# Side-chain replacements in a nanobody against ferrous iron transport protein A

A lysine on one strand of ferrous iron transport protein A, the target, faced two aspartates and two arginines from the starting nanobody's CDR2. Elsewhere, CDR3 lay along the target's N-terminal segment. All structures and outcomes were computed, so each verdict reflects how a modelled interface scored and not a laboratory measurement.

Target sequence: MKEKLIPLNLLPIGGFARVKELVSEGSARRRMLDLGLITDTKVESLRKSPSGDPIAYEIRGTVIALRSEEASKILVEAIEK

Starting nanobody: QVQLVESGGGLVQAGGSLRLSCAASGFTISSNLNGWYRQAPGKQRELVAAIDSDGRTRYADFVKGRFTISRGNAKNTVYLQMNSLSVEDTAVYYCATAARDRGDREWYLYWGQGTQVTVSS

This is the structural model for those sequences.
Amino acid sequence: MKEKLIPLNLLPIGGFARVKELVSEGSARRRMLDLGLITDTKVESLRKSPSGDPIAYEIRGTVIALRSEEASKILVEAIEK
Amino acid sequence: QVQLVESGGGLVQAGGSLRLSCAASGFTISSNLNGWYRQAPGKQRELVAAIDSDGRTRYADFVKGRFTISRGNAKNTVYLQMNSLSVEDTAVYYCATAARDRGDREWYLYWGQGTQVTVSS
């Protein structure tokens, strides 16, 4: 099966995307919205920590670290820079 | 053409073990970030484990050391070794990767059809 929406943790390092859907609920969802992960927000995957997790993302000019489990609940559409 | 085929599911008693396989074709699996996901009835798909091109692994918190993701590059296959299974692990397990379509420059998510894991008490 092939889908346009990708869990953010699978976006390649150096890739860009726009947020389309948050699948988390309750307080986790509110926390993601507070971080600026609202619909159509541009995100860049910057780098991963030496252990591979968390991953640093640029969101609205701010760098935020998300663990892969957290990022997997953010569905994005990959875009070109 | 990108394809992923999961296998190795089945019925197992609580405390038991299963090894899942995800055979890839149409791309080299070691070049991509690969993940195992699961979906239980009435729930959304959730990350179980991921492995990147450098071989580094990540696990969801619920895994609690019970599962191991690995990759067999010679067989172009990703594995999930699942130990100490409980009823809460009952779900369809999918492997997934982000890859570009040959005719497009955009990334897409590819899934297999899934393999059922059922844990009985």

Numbering is sequential along each chain and follows no antibody scheme. Each round made two replacements in the current lead, the best nanobody up to that point.

## Contacts with the target's Lys48 and Leu10

Round 1 changed aspartate 52 to tryptophan in CDR2 and leucine 109 to tyrosine in CDR3, and scored far below the start. Asp52 had formed a salt bridge with target Lys48, while Leu109 had lain against target Ile6 and Pro7. The variant could not be placed reliably, perhaps because tyrosine crowded that nonpolar patch.

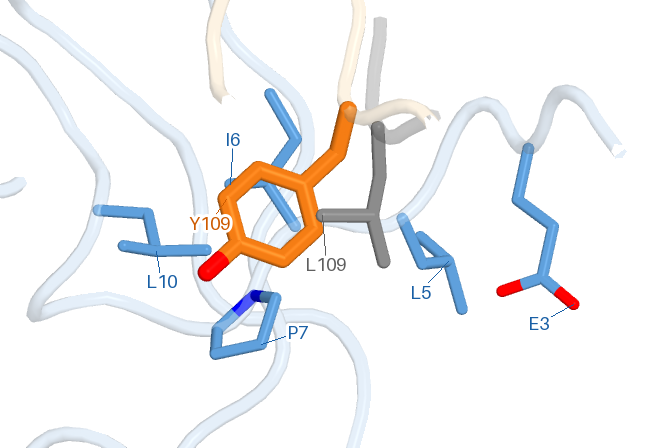
Leucine 109 to tyrosine, overlaid on the earlier pose near target Ile6 and Pro7, with the old side chain gray, the new one orange and target residues blue. The close-ups each come from a single predicted structure, whose polar contacts are dashed; the description keeps to bonds found in a majority of the models.

In round 2, leucine 33 to tryptophan in CDR1 and glycine 103 to valine in CDR3 had a negative predicted effect. The nanobody adopted another pose, with Trp33 against target Glu21 and Val23, whereas Leu33 had met target Leu10. Position 103 made no lasting contact in either form, which suggests, without proving, that the large ring fitted the original site poorly.

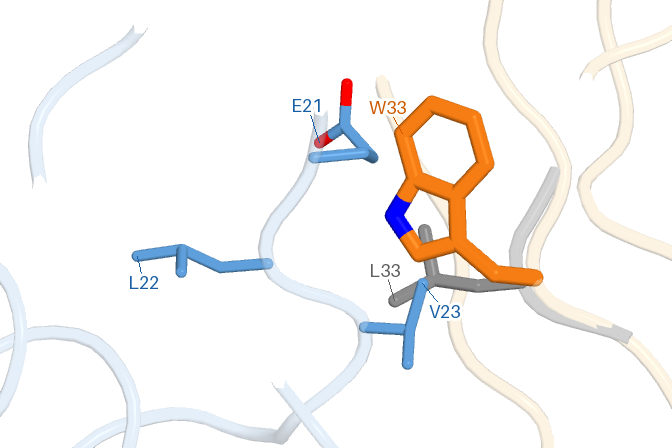
Leucine 33 to tryptophan near target Glu21 and Val23, with the old binder overlaid on the new pose.

Round 3, glycine 35 to arginine in CDR1 with leucine 109 to glycine, scored far below the current lead. No dependable pose emerged. Gly35 had only grazed target Leu10 and may have left little room for arginine, while glycine at 109 removed the side chain that had covered target Ile6 and Pro7.

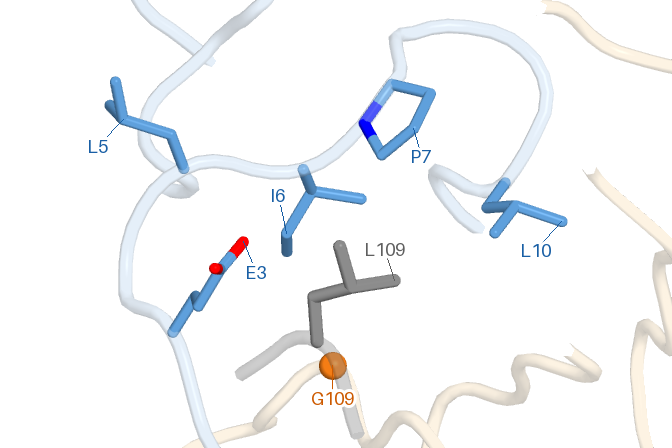
Leucine 109 to glycine, overlaid on the earlier pose near target Glu3, Ile6 and Pro7.

The predicted effect of round 4, aspartate 52 to glutamate and arginine 56 to serine, was negative. In CDR2, Asp52 had paired with target Lys48, and Arg56 had rested on the target loop from Pro50 to Gly52. Glutamate kept the charge with a longer reach, but the pose was too uncertain to explain the decline.

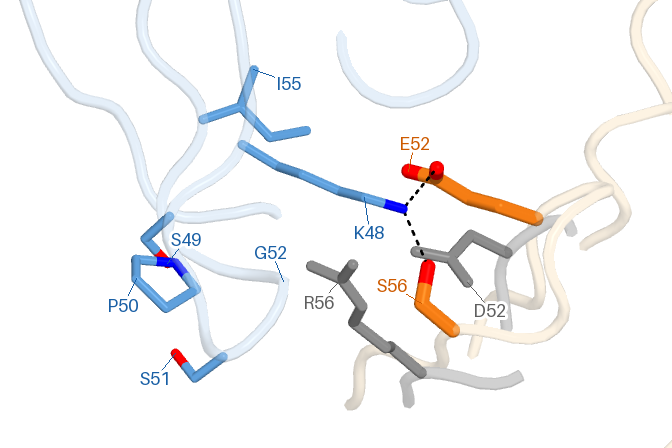
Arginine 56 to serine and aspartate 52 to glutamate, near target Lys48 through Gly52.

Round 5 combined leucine 33 to tryptophan with arginine 56 to leucine and scored far below the current lead. The model settled on no clear arrangement. Tryptophan may again have been too bulky beside target Leu10, and leucine could not reproduce the hydrogen bond from Arg56 to the backbone of target Pro50.

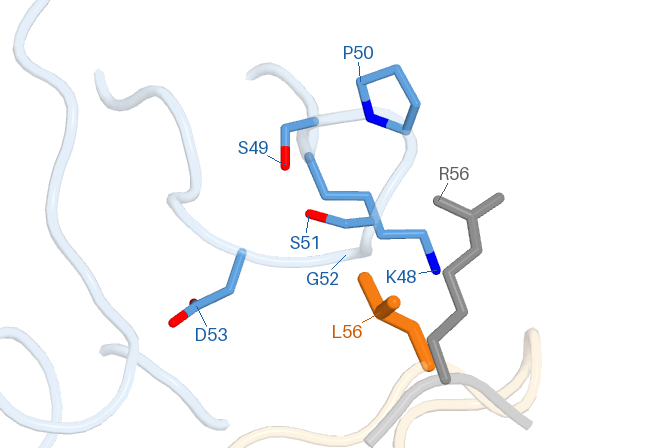
Arginine 56 to leucine, overlaid on the earlier pose near target Lys48 through Asp53.

Glycine 35 to glutamine and aspartate 101 to arginine gave round 6 a negative predicted effect. The pose changed, bringing Gln35 against target Thr39. In CDR3, Asp101 had formed a salt bridge with target Lys2, whereas Arg101 found no steady partner, as might follow from reversing the charge.

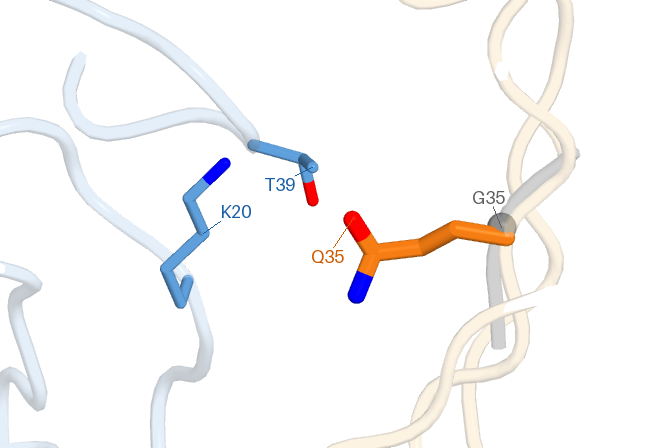
Glycine 35 to glutamine near target Lys20 and Thr39, with the old binder overlaid on the new pose.

## The target's Pro50–Asp53 loop and C-terminal strand

Round 7, arginine 56 to serine with tryptophan 107 to tyrosine, scored above the start and became the current lead. Ser56 gave up arginine's loop contacts but hydrogen-bonded to target Lys48, plausibly relieving repulsion between two positive charges. In CDR3, Tyr107 kept the contact with target Pro12 and lost that with Ala78. Neither replacement was tested alone.

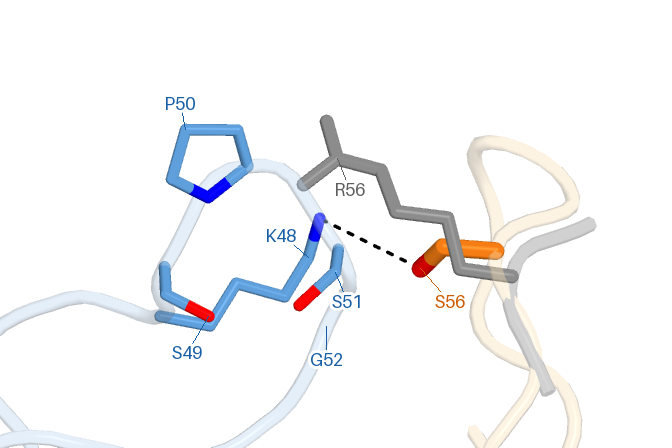
Arginine 56 to serine beside target Lys48, Pro50 and Ser51.

In round 8, glycine 35 to leucine and aspartate 52 to glutamine had a strongly negative predicted effect. The old residues had only brushed target Leu10 and Lys48, respectively, and the variant had no trustworthy pose. Crowding at 35 or the lost charge at 52 may have contributed.

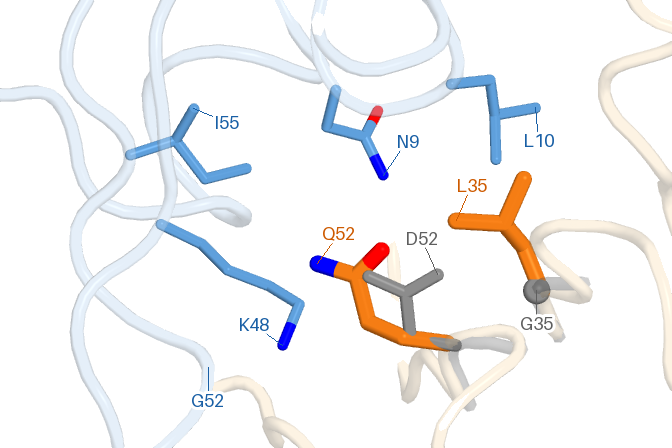
Aspartate 52 to glutamine and glycine 35 to leucine, overlaid on the earlier pose near target Leu10 and Lys48.

Round 9 changed leucine 33 to tyrosine and arginine 58 to tyrosine, scoring far below the current lead. Tyr33 still met target Leu10, but Tyr58 in CDR2 lost arginine's hydrogen bond to the backbone of target Gly52 and reached Glu69. Binder Ala60 lost its contact with that glutamate, Asp61 its hydrogen bond to it, and Ser56 its bond to target Lys48, suggesting that the rings disturbed their surroundings.

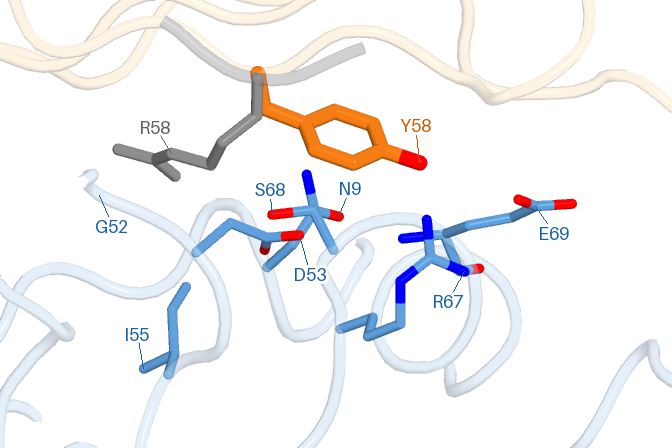
Arginine 58 to tyrosine near target Gly52, Asp53, Ser68 and Glu69.

Round 10, glutamate 106 to methionine with tyrosine 107 to asparagine, scored about level with the current lead and was not kept. Met106 retained contacts with target Ala78 and Ile79 and added Glu80, while Asn107 only skimmed target Pro12. The salt bridge to target Lys2 passed from binder Asp101 to Asp104, so gains and losses within CDR3 may have cancelled.

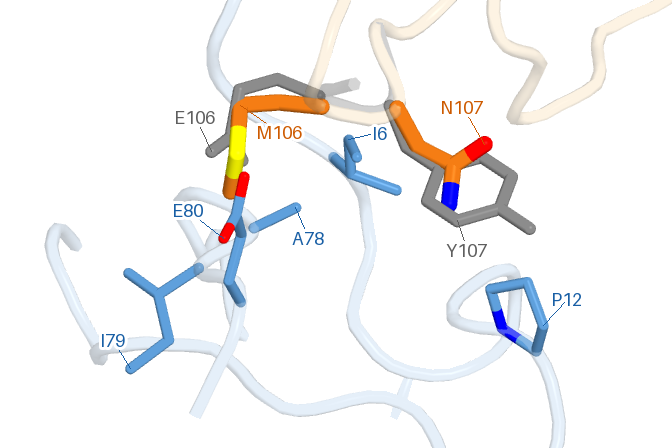
Glutamate 106 to methionine and tyrosine 107 to asparagine, near target Pro12 and Ala78 through Glu80.

Arginine 58 to serine and glutamate 106 to arginine had a positive predicted effect in round 11, and both were carried forward. Ser58 lost the bond to target Gly52 but stayed against Asp53 and hydrogen-bonded to Ser68. Arg106 traded contacts with target Ala78 and Ile79 for a salt bridge to Glu77. Either new polar interaction could account for the gain.

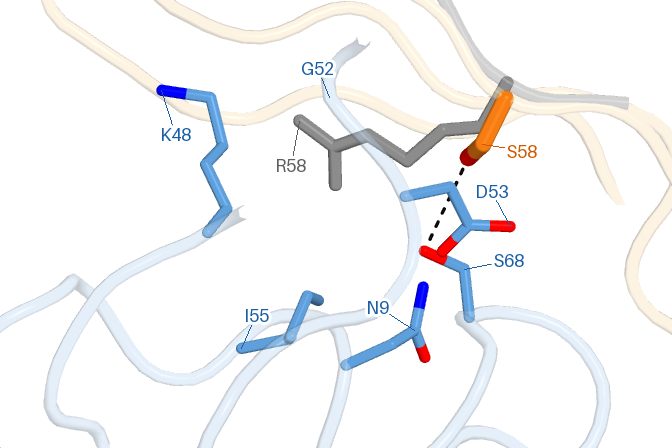
Arginine 58 to serine near target Gly52, Asp53 and Ser68.

## The surface around the target's Pro12, Ile13 and Lys48

Round 12, leucine 33 to histidine with aspartate 101 to asparagine, scored below the current lead. His33 touched target Pro12 as well as Leu10, but neutral Asn101 lost the salt bridge to target Lys2. New contacts elsewhere, including a salt bridge from binder Arg105 to target Glu80, apparently did not compensate.

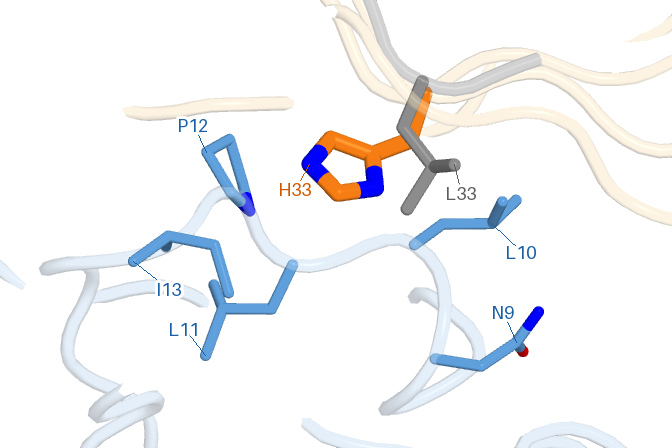
Leucine 33 to histidine beside target Leu10 and Pro12.

In round 13, aspartate 52 to tryptophan and threonine 57 to glutamine scored above the current lead, and the variant took its place. Trp52 gave up the salt bridge but spread across target Ile13, Lys48, Gly52 and Ile55, probably burying nonpolar surface, while binder Asp54 paired with the lysine. Gln57, like threonine, hardly reached the target. The contacts thus pointed to tryptophan, and by extension to Tyr109 as the liability in round 1, although neither was isolated.

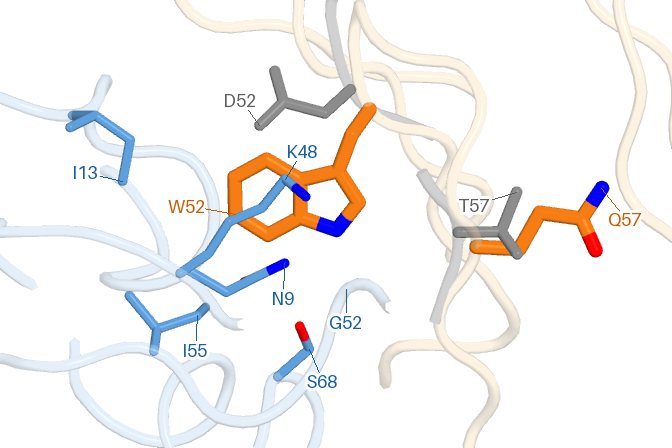
Aspartate 52 to tryptophan and threonine 57 to glutamine, near target Ile13, Lys48 and Ile55.

The predicted effect of round 14, aspartate 54 to threonine and tyrosine 59 to alanine in CDR2, was negative. Thr54 offered target Lys48 a hydrogen bond in place of a salt bridge, presumably leaving its charge less well balanced. Position 59 stayed at the fringe of target Arg67, and binder Trp52 lost touch with target Ile13.

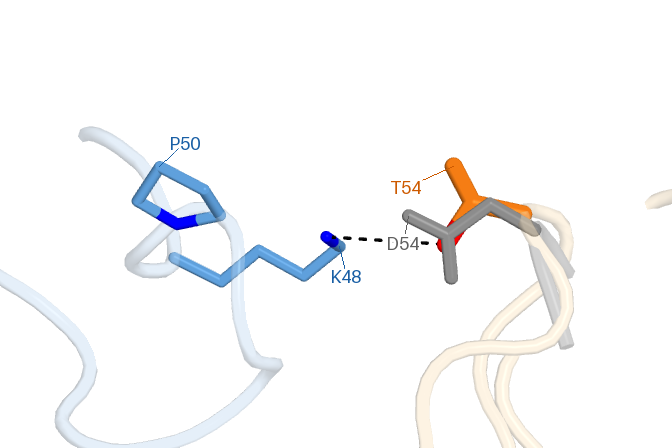
Aspartate 54 to threonine beside target Lys48 and Pro50.

Round 15 changed serine 56 to alanine and tyrosine 110 to aspartate, and scored far below the current lead. Alanine lacked the hydroxyl that had bonded to target Lys48, and aspartate removed the CDR3 ring that had rested on target Lys2. Without a reliable pose, it was unclear which loss mattered.

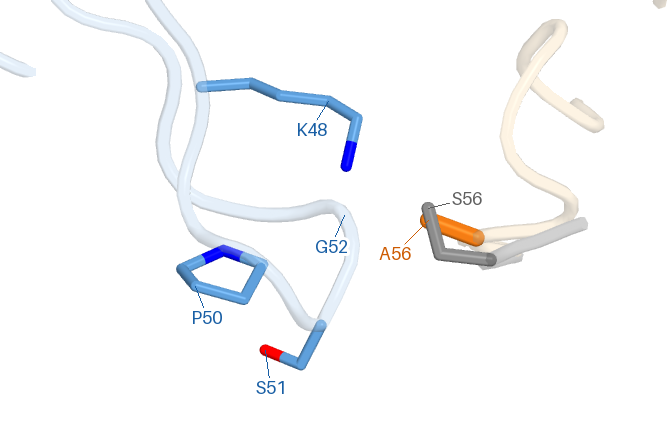
Serine 56 to alanine, overlaid on the earlier pose near target Lys48 and Ser51.

Tryptophan 52 to glutamate and tyrosine 107 to tryptophan had a strongly negative predicted effect in round 16. Glu52 touched only target Lys48, giving up Ile13, Gly52 and Ile55. Trp107 regained target Ala78, which seemingly could not offset the lost nonpolar contact.

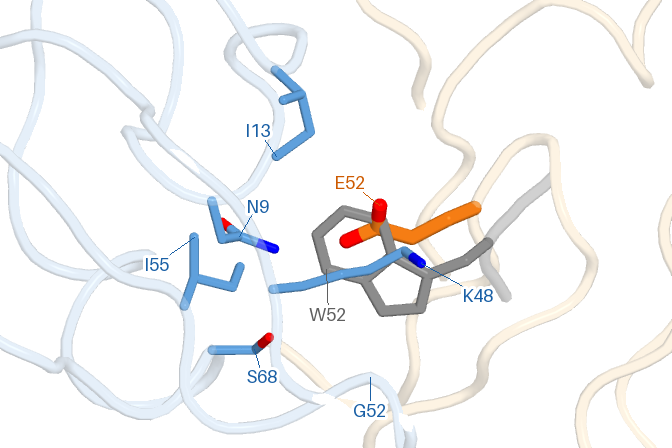
Tryptophan 52 to glutamate near target Ile13, Lys48 and Ile55.

Round 17, serine 56 to aspartate with tyrosine 108 to valine, scored far below the current lead. Ser56 had bonded to target Lys48, and Tyr108 in CDR3 had spanned target Lys2, Glu3 and Lys4. The variant's placement was uncertain, but valine may have been too small for that stretch, or Asp56 may have repelled binder Asp54.

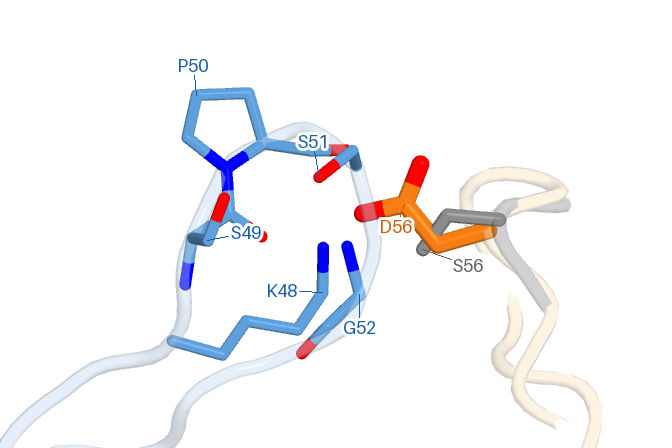
Serine 56 to aspartate, overlaid on the earlier pose near target Lys48 through Gly52.

Round 18 changed tryptophan 52 to aspartate and tyrosine 107 to tryptophan, with a negative predicted effect. Asp52 restored the salt bridge to target Lys48 but left both isoleucines, and binder Ser56 lost its bond to that lysine. Trp107 again reached target Ala78. This variant differed from that of round 16 only at position 52, so aspartate appeared better tolerated there than glutamate.

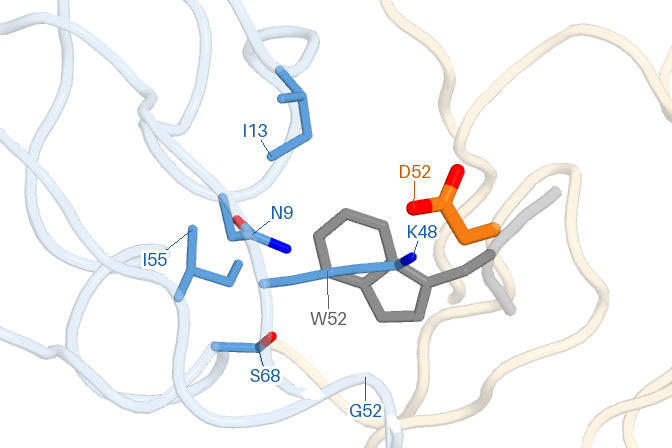
Tryptophan 52 to aspartate near target Ile13, Lys48 and Ile55.

## The whole interface

The round 13 design was the best overall and scored far above the start, with a confidently predicted interface. It carried Ser56 and Tyr107 from round 7, Ser58 and Arg106 from round 11, and Trp52 and Gln57 from round 13.

Final nanobody: QVQLVESGGGLVQAGGSLRLSCAASGFTISSNLNGWYRQAPGKQRELVAAIWSDGSQSYADFVKGRFTISRGNAKNTVYLQMNSLSVEDTAVYYCATAARDRGDRRYYLYWGQGTQVTVSS

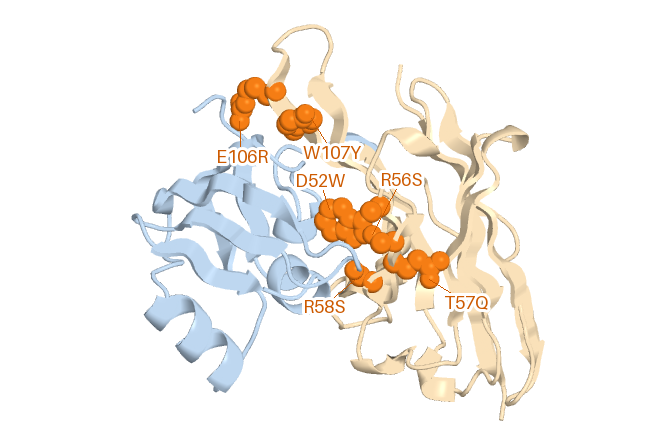
The final complex, with the target pale blue, the binder pale orange and side chains that differ from the start as orange spheres.

Because replacements came in pairs, preferences at single positions remained inferences. Around target Lys48, the predictions favored a large aromatic at binder position 52 that also covered target Ile13 and Ile55, an acid at 54 and a small hydroxyl at 56. They also favored serine at 58 for target Asp53 and Ser68, and arginine at 106 for target Glu77.

Along the target's N-terminal segment, the favored binder kept leucines at 33 and 109 against nonpolar residues, tyrosines at 108 and 110, and an acid at 101 near target Lys2. Position 107 seemed more permissive. Framework residues, including Tyr37, Leu47 and Trp111, supplied further contacts but were never varied.

The predictions disfavored variants with rings at 33, residues larger than glycine at 35, glycine or tyrosine at 109, or tyrosine at 58. The same held for glutamate or glutamine at 52 and for alanine, leucine or aspartate at 56, suggesting that target Lys48 was better served by a mix of charge, hydrogen bonding and nonpolar cover than by additional acids.